Binding a helical miniprotein to an EthD family reductase

A helix-borne phenylalanine marks this site on an EthD family reductase from the Rhodococcus erythropolis group, offering a ring to pack against and a backbone to hydrogen bond with. All structures and binding effects here are computed estimates awaiting experimental confirmation.

Target sequence: MIKLVSMWRHNPELGAQMSDEHYFQRHTPMALSLLSEIPGFLKYTQNSVVAHSVHRENSPEPEERDPEFHTMLELYFTDEDAVNQLFSKPEMARLFDDHPNFQDYQADPSMSVYIVRERVALERGIDGSLMIPTSSNSIPGRSEPV

Starting binder: MKDMEEIYKKFQELAQNNSSDEELIDFAIKIYDEGDFDDKKDEKIFKYKLFLLLFLVFIQKRLS

Backbone model:
Amino acid sequence: MIKLVSMWRHNPELGAQMSDEHYFQRHTPMALSLLSEIPGFLKYTQNSVVAHSVHRENSPEPEERDPEFHTMLELYFTDEDAVNQLFSKPEMARLFDDHPNFQDYQADPSMSVYIVRERVALERGIDGSLMIPTSSNSIPGRSEPV
Amino acid sequence: MKDMEEIYKKFQELAQNNSSDEELIDFAIKIYDEGDFDDKKDEKIFKYKLFLLLFLVFIQKRLS
Repeated sequence: MIKLVSMWRHNPELGAQMSDEHYFQRHTPMALSLLSEIPGFLKYTQNSVVAHSVHRENSPEPEERDPEFHTMLELYFTDEDAVNQLFSKPEMARLFDDHPNFQDYQADPSMSVYIVRERVALERGIDGSLMIPTSSNSIPGRSEPV
Repeated sequence: MKDMEEIYKKFQELAQNNSSDEELIDFAIKIYDEGDFDDKKDEKIFKYKLFLLLFLVFIQKRLS
């Protein structure tokens, strides 16, 4: 299974509330329409940062910080071919054309993307039982750095 | 070429035809240089969008 992970900061000209409002109400429906056309697309999660704490060597207390990103998405795909099918759609350009309406396009970096292979080592089922998923017996493939 | 969808298609065509990373970057620079911008905010946003589309193509190339 392949996961695409991307994160960004709110557009400071709009602020957090208006950036999130645009992302969830205006941008997301466009993304859902596109993703629904990809047979290998499995799941889309949207994550809002609620706290960012760091541990520093030789510091007994965690340091509370302004988060390095405010929002993180995760897209789950069956394989790399499903990711390529998504990226091949011309409508991807429309999605990214919309980014200034909810992302800090002036930040450096303005957005990060990670392509990862997920390995589930242990999982608790709905019945409360713990299990090692069969796919976790495979050694995850390695991707080259982006 | 001002339509971001058309620009993206062209980037993808170039990548499919084995253009080098440098050739793709040169094409993006040419598009940017041909732009006629009335103010610096519009120029900044266009540059951001243009090079973000190129970034997507580079990610796609690395997956292949």

That residue, Phe87, forms a nonpolar surface with the target's Phe96, Met111, Val113 and Ile115. Helix 3 of the 64-residue binder runs across it to the target loop bearing Tyr105, while helix 1 lies over the target's Pro90. Each step mutates the incumbent, the best binder so far.

Step 1. Mutating lysine 41 and glutamine 60, both in helix 3, to tyrosine is expected to reduce affinity sharply. In the incumbent, Lys41 forms a salt bridge with the target's Glu13, and Gln60 hydrogen bonds to its Ser88. Bulky rings may disrupt either pairing, but the mutant has no reliable bound model.

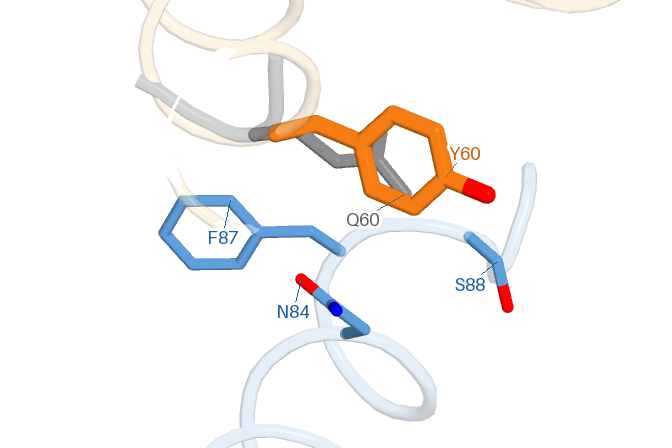
Glutamine 60 to tyrosine is shown near target Phe87 and Ser88, with the old side chain gray, the new orange and target residues blue. Only one of the repeated predictions is pictured each time, with dashes for its possible hydrogen bonds; some don't hold up in repeat predictions, and the text doesn't count them.

Step 2. Tyrosines 8 and 48 to phenylalanine, lysine 41 to tyrosine and leucine 63 to tryptophan are together expected to hurt greatly. They remove the salt bridge to target Glu13 and the hydroxyl with which Tyr8, in helix 1, reaches the target's Phe87 backbone. The binder's placement becomes uncertain, and no single mutation can be blamed.

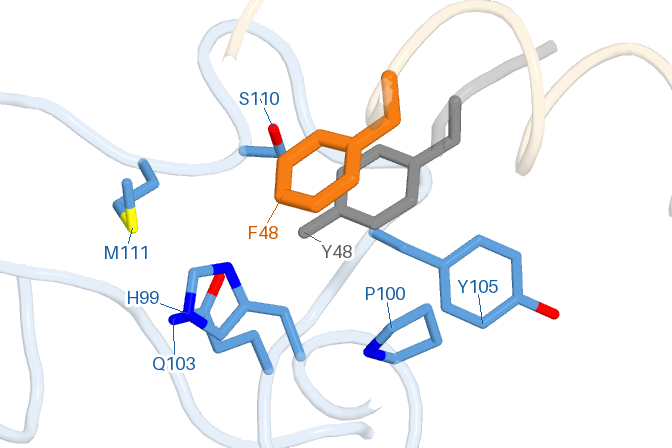
Tyrosine 48 to phenylalanine is shown beside target His99, Pro100 and Tyr105.

Step 3. With lysine 9 to arginine and leucine 53 to valine, affinity is expected to fall. Arg9 still rests on target Pro90, but Val53 no longer reaches target Ala93. The shorter side chain, also less suited to a helix, is the likelier cause.

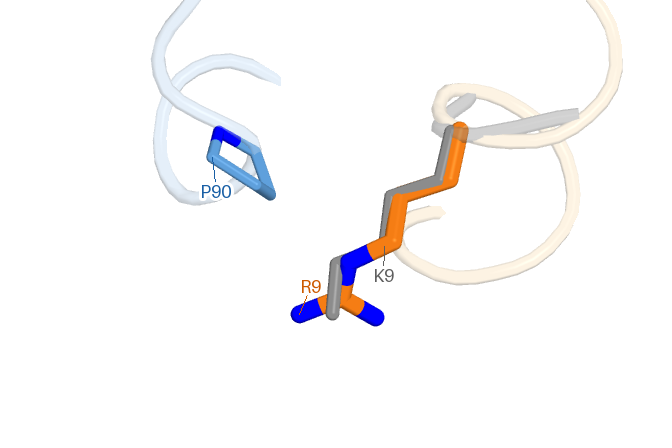
Lysine 9 to arginine is shown against target Pro90.

Step 4. Glutamine 16 to lysine with tyrosine 48 to methionine is expected to hurt. Position 16 stays off the interface. Tyr48 covers the target's His99, Pro100, Tyr105 and Ser110, whereas Met48 keeps only Pro100, suggesting a looser fit in this setting.

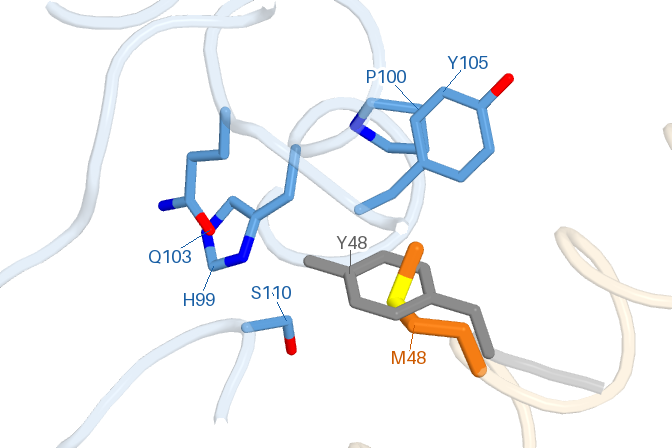
Tyrosine 48 to methionine is shown near target Pro100, Tyr105 and Ser110.

Step 5. Changing tyrosine 8 and isoleucine 45 to glutamine is expected to reduce affinity greatly. Tyr8 ordinarily lies against target Met92 and Ala93, and Ile45 against target Tyr105. Polar amides probably replace this packing poorly, though no dependable complex emerges to inspect.

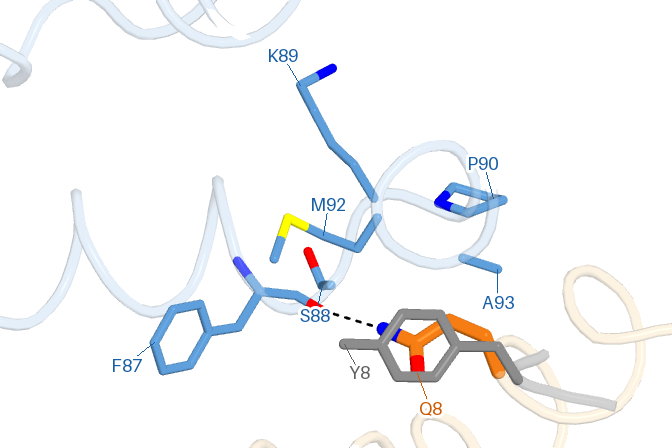
Tyrosine 8 to glutamine appears with target Phe87, Met92 and Ala93.

Step 6. Tyrosine 8 to methionine plus phenylalanine 55 to isoleucine is expected to hurt badly. Methionine cannot reproduce the hydrogen bond to the target backbone, and the ring lying on target Met111 and Val113 is also gone. With the binding mode unresolved, either loss could be responsible.

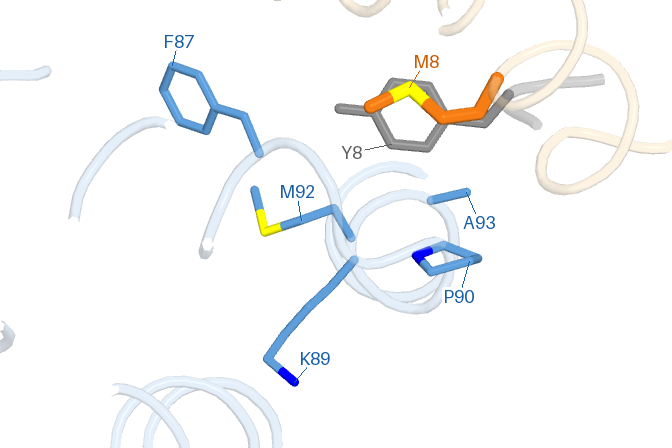
Tyrosine 8 to methionine appears with target Phe87, Pro90 and Met92.

Step 7. From tyrosine 48 to leucine and glutamine 60 to asparagine, a large loss of affinity is expected. Both shorten helix 3 side chains, perhaps leaving the target's Tyr105 and Ser88 out of reach, but the mutant cannot be placed with confidence. The starting binder remains the incumbent.

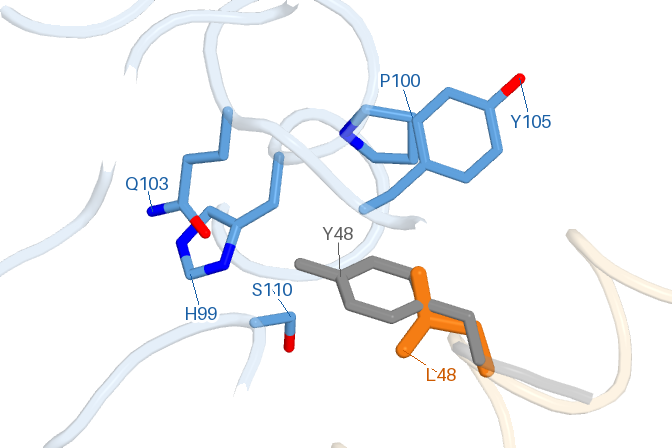
Tyrosine 48 to leucine is drawn beside target His99, Pro100 and Tyr105.

Step 8. Leucine 52 to glutamine and leucine 53 to methionine, midway along helix 3, are expected to enhance affinity. Gln52 preserves the packing against target Phe96 and Met111 while adding hydrogen bonds to target His99 and Gln103, so a seemingly nonpolar position has polar partners within reach. Met53 keeps target Ala93 and extends to Phe96. These gains apparently outweigh losses that include the salt bridge between binder Glu5 and target Arg94. Both mutations are carried forward, their separate contributions unknown.

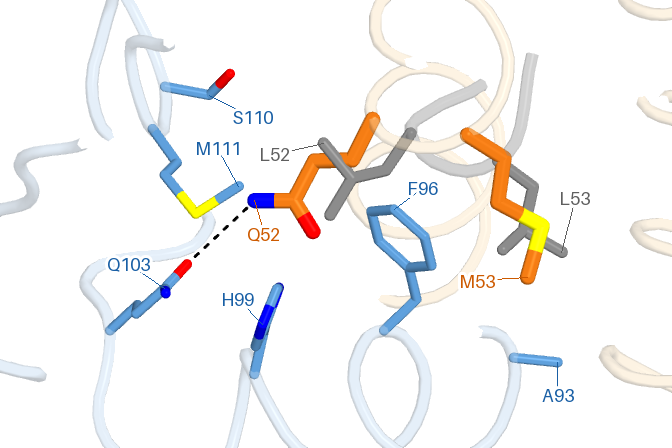
Leucine 52 to glutamine and leucine 53 to methionine are drawn with target Phe96, His99 and Gln103.

Step 9. Tyrosine 48 to methionine, paired with phenylalanine 55 to glutamine, is expected to help. Met48 gives up a hydrogen bond to target Gln103 but adds the target's His99 and Pro100 to its packing. Phe55 has no lasting contact in the incumbent, whereas Gln55 hydrogen bonds to the target's Met111 backbone. Binder Gln52 also gains a bond to target Ser110. The contrast with step 4 suggests that the fit of Met48 depends on its neighbors. This variant becomes the incumbent.

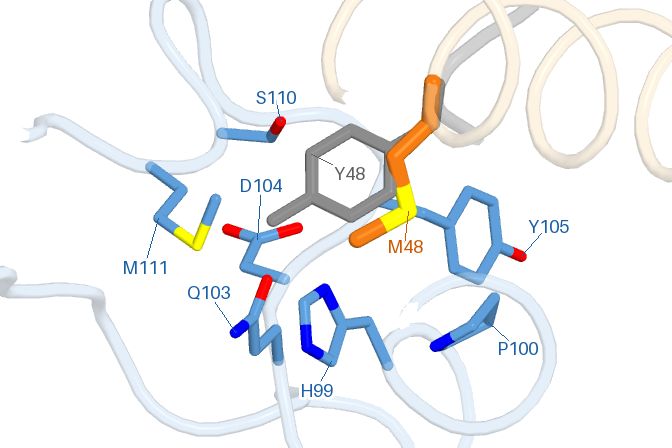
Tyrosine 48 to methionine is shown among target His99, Pro100, Gln103 and Tyr105.

Step 10. Methionine 4 to leucine, glutamine 12 to leucine, leucine 56 to isoleucine and glutamine 60 to methionine are jointly expected to enhance affinity. In helix 1, Leu4 settles against target Asp97, and Leu12 trades a hydrogen bond to the target's Phe87 backbone for contact with Ser88. Ile56 retains target Phe87 and Phe96, while Met60 spreads from Phe87 onto the target's Asn84 and Ser88. Fuller nonpolar coverage of this target helix may explain the gain, and all four mutations are kept.

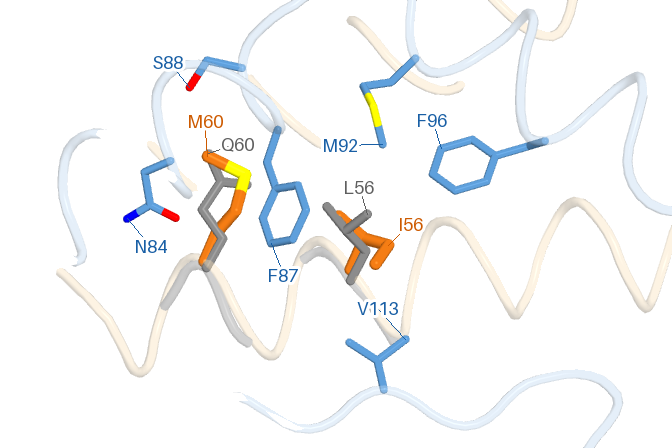
Glutamine 60 to methionine and leucine 56 to isoleucine appear with target Asn84, Phe87, Ser88 and Phe96.

Step 11. Lysine 49 to asparagine with methionine 60 back to glutamine is expected to reduce affinity. Asn49, in helix 3, loses the salt bridge to target Asp97 and only grazes the surface. Gln60 hydrogen bonds to target Ser88 but abandons target Asn84. Either retreat could account for the cost.

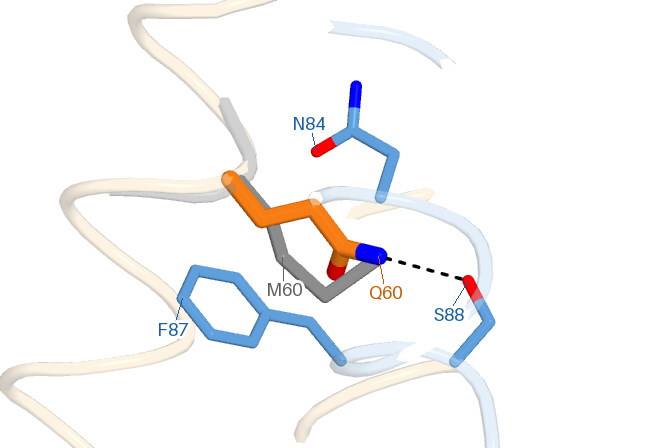
Methionine 60 to glutamine appears beside target Asn84, Phe87 and Ser88.

Step 12. Glutamate 34 to asparagine and lysine 49 to glutamine are expected to leave affinity about unchanged, and the incumbent stays. Position 34, in helix 2, does not engage the target. Gln49 still meets target Pro100 and hydrogen bonds to the backbone of target Phe96 and Asp97, plausibly offsetting the lost salt bridge.

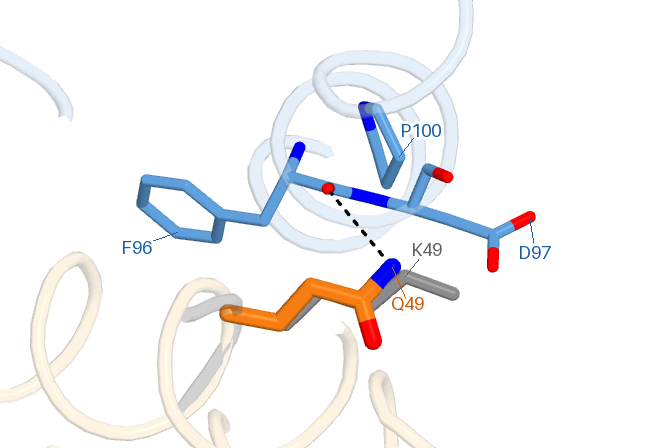
Lysine 49 to glutamine is drawn with target Phe96, Asp97 and Pro100.

Step 13. Aspartate 21 to lysine, again with lysine 49 to glutamine, is expected neither to help nor to hurt and is not retained. Gln49 makes the same backbone bonds, and the reversed charge in helix 2 finds no target partner.

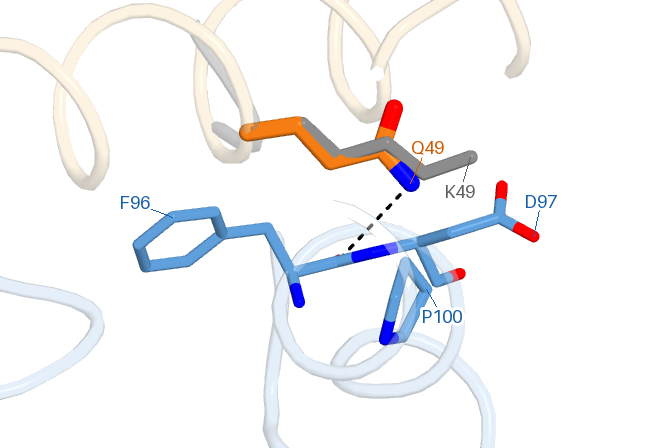
Target Phe96, Asp97 and Pro100 are shown around lysine 49 to glutamine.

Step 14. Tyrosine 8 to arginine with lysine 49 to glutamate is expected to hurt severely. No trustworthy complex results, but both charges look ill placed. Arginine replaces a ring lying on the target's nonpolar Pro90, Met92 and Phe96, and glutamate would face the like charge of target Asp97.

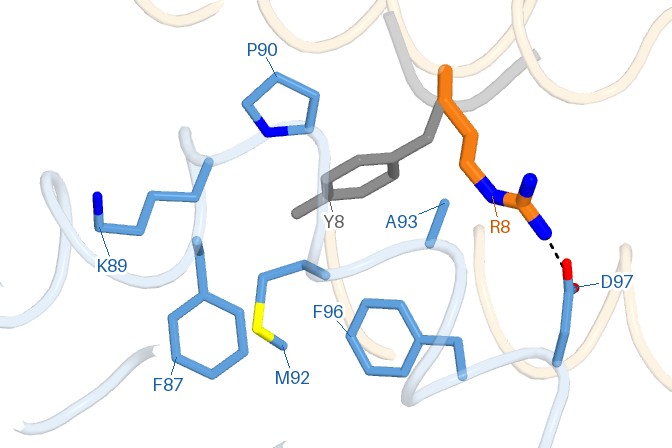
Tyrosine 8 to arginine is shown near target Phe87, Pro90, Met92 and Phe96.

Step 15. For lysine 10 to aspartate with lysine 49 to glutamine, little change in affinity is expected, so the incumbent stands. Position 10, though in helix 1, makes no lasting target contact, and Gln49 again substitutes backbone hydrogen bonds for the ion pair.

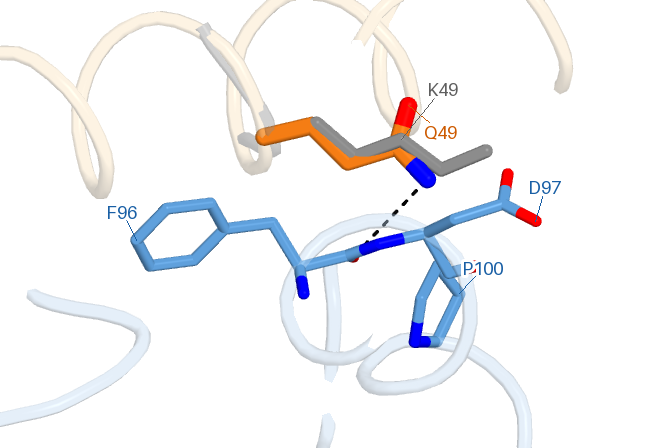
Lysine 49 to glutamine appears next to target Phe96, Asp97 and Pro100.

Step 16. Glutamate 5 to lysine, tyrosine 8 to phenylalanine, lysine 49 to alanine and glutamine 55 to methionine are expected to reduce affinity. Lys5 and Phe8 preserve their predecessors' packing, and Met55 touches target Val113. However, the hydrogen bonds to the target backbone at Phe87 and Met111 vanish along with the Asp97 salt bridge, suggesting that packing alone does not make up for them.

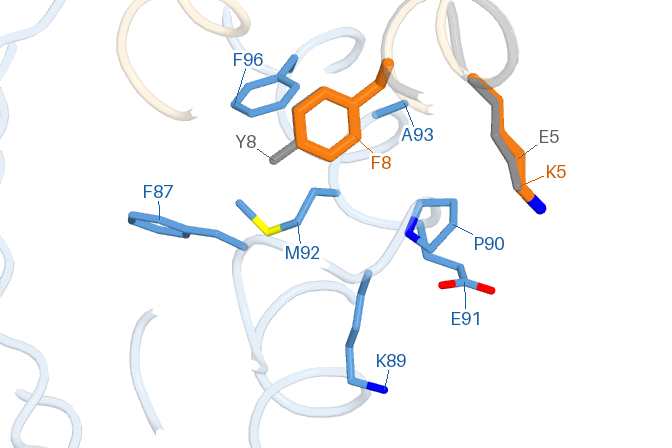
Tyrosine 8 to phenylalanine and glutamate 5 to lysine are drawn with target Phe87, Pro90 and Met92.

Step 17. Isoleucine 7 to proline and glutamate 43 to arginine are expected to hurt. Neither position holds a target contact, yet binder Met53 loses target Ala93 and binder Met60 loses target Ser88. Proline may distort helix 1 beside Tyr8, an indirect effect that the contacts cannot establish.

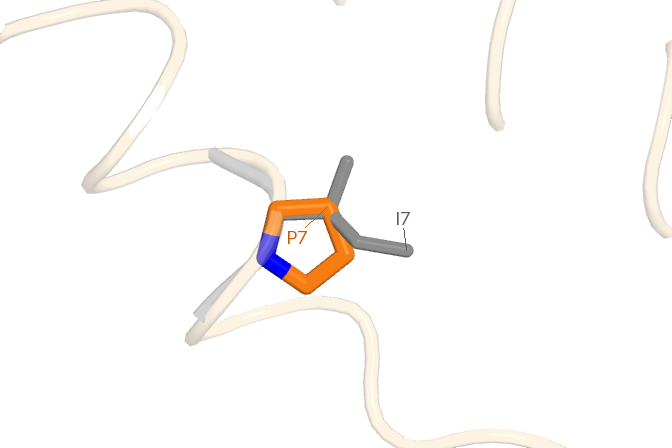
Isoleucine 7 to proline is shown with no target residue close enough to draw.

Step 18. Serine 19 to alanine, in a loop, and glutamate 22 to glutamine, in helix 2, are expected to be roughly neutral. Both positions lie outside the interface before and after, and neither mutation is adopted.

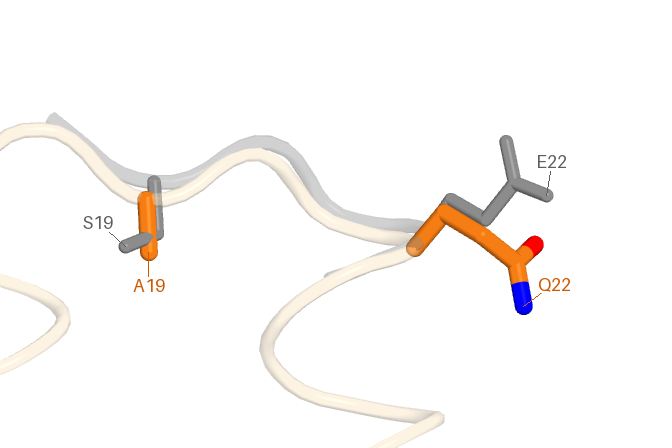
Serine 19 to alanine and glutamate 22 to glutamine are shown with no target residue nearby.

The best design is the incumbent from step 10, which also carries the mutations of steps 8 and 9. Its interface is confidently modelled, and it is predicted to bind far better than the starting binder.

Final binder: MKDLEEIYKKFLELAQNNSSDEELIDFAIKIYDEGDFDDKKDEKIFKMKLFQMLQIVFIMKRLS

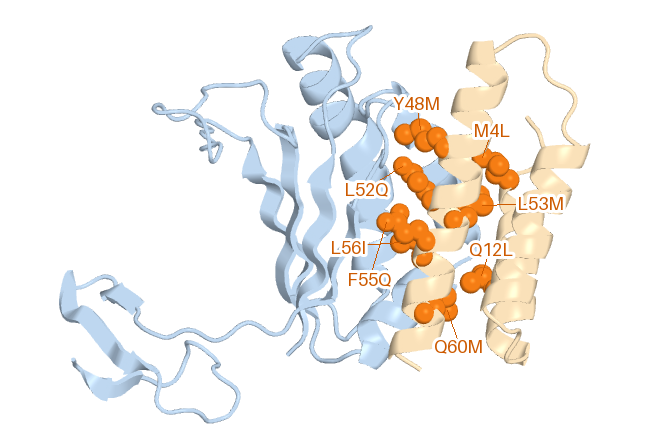
The final complex shows the target in pale blue and the binder in pale orange, with side chains that differ from the start as orange spheres.

The predictions favor nonpolar coverage of the target's Phe87 and Phe96 and their surroundings, supplied by binder Leu12, Met53, Ile56, Ile59, Met60 and Leu63. Set into this packing are polar groups with definite partners: Tyr8 and Gln55 bond to the target backbone, and Gln52 to the target's His99, Gln103 and Ser110. Methionine suits position 48 in the company of those glutamines. Lys41 pairs with target Glu13, and position 49 accepts lysine or glutamine opposite target Asp97.

The predictions disfavor variants that replace Tyr8, put a short or acidic residue at 49, shorten 53, place tyrosine at 41 or 60, or introduce proline into helix 1, although each of these changes comes with other mutations. Altering charges away from the interface is expected to gain little.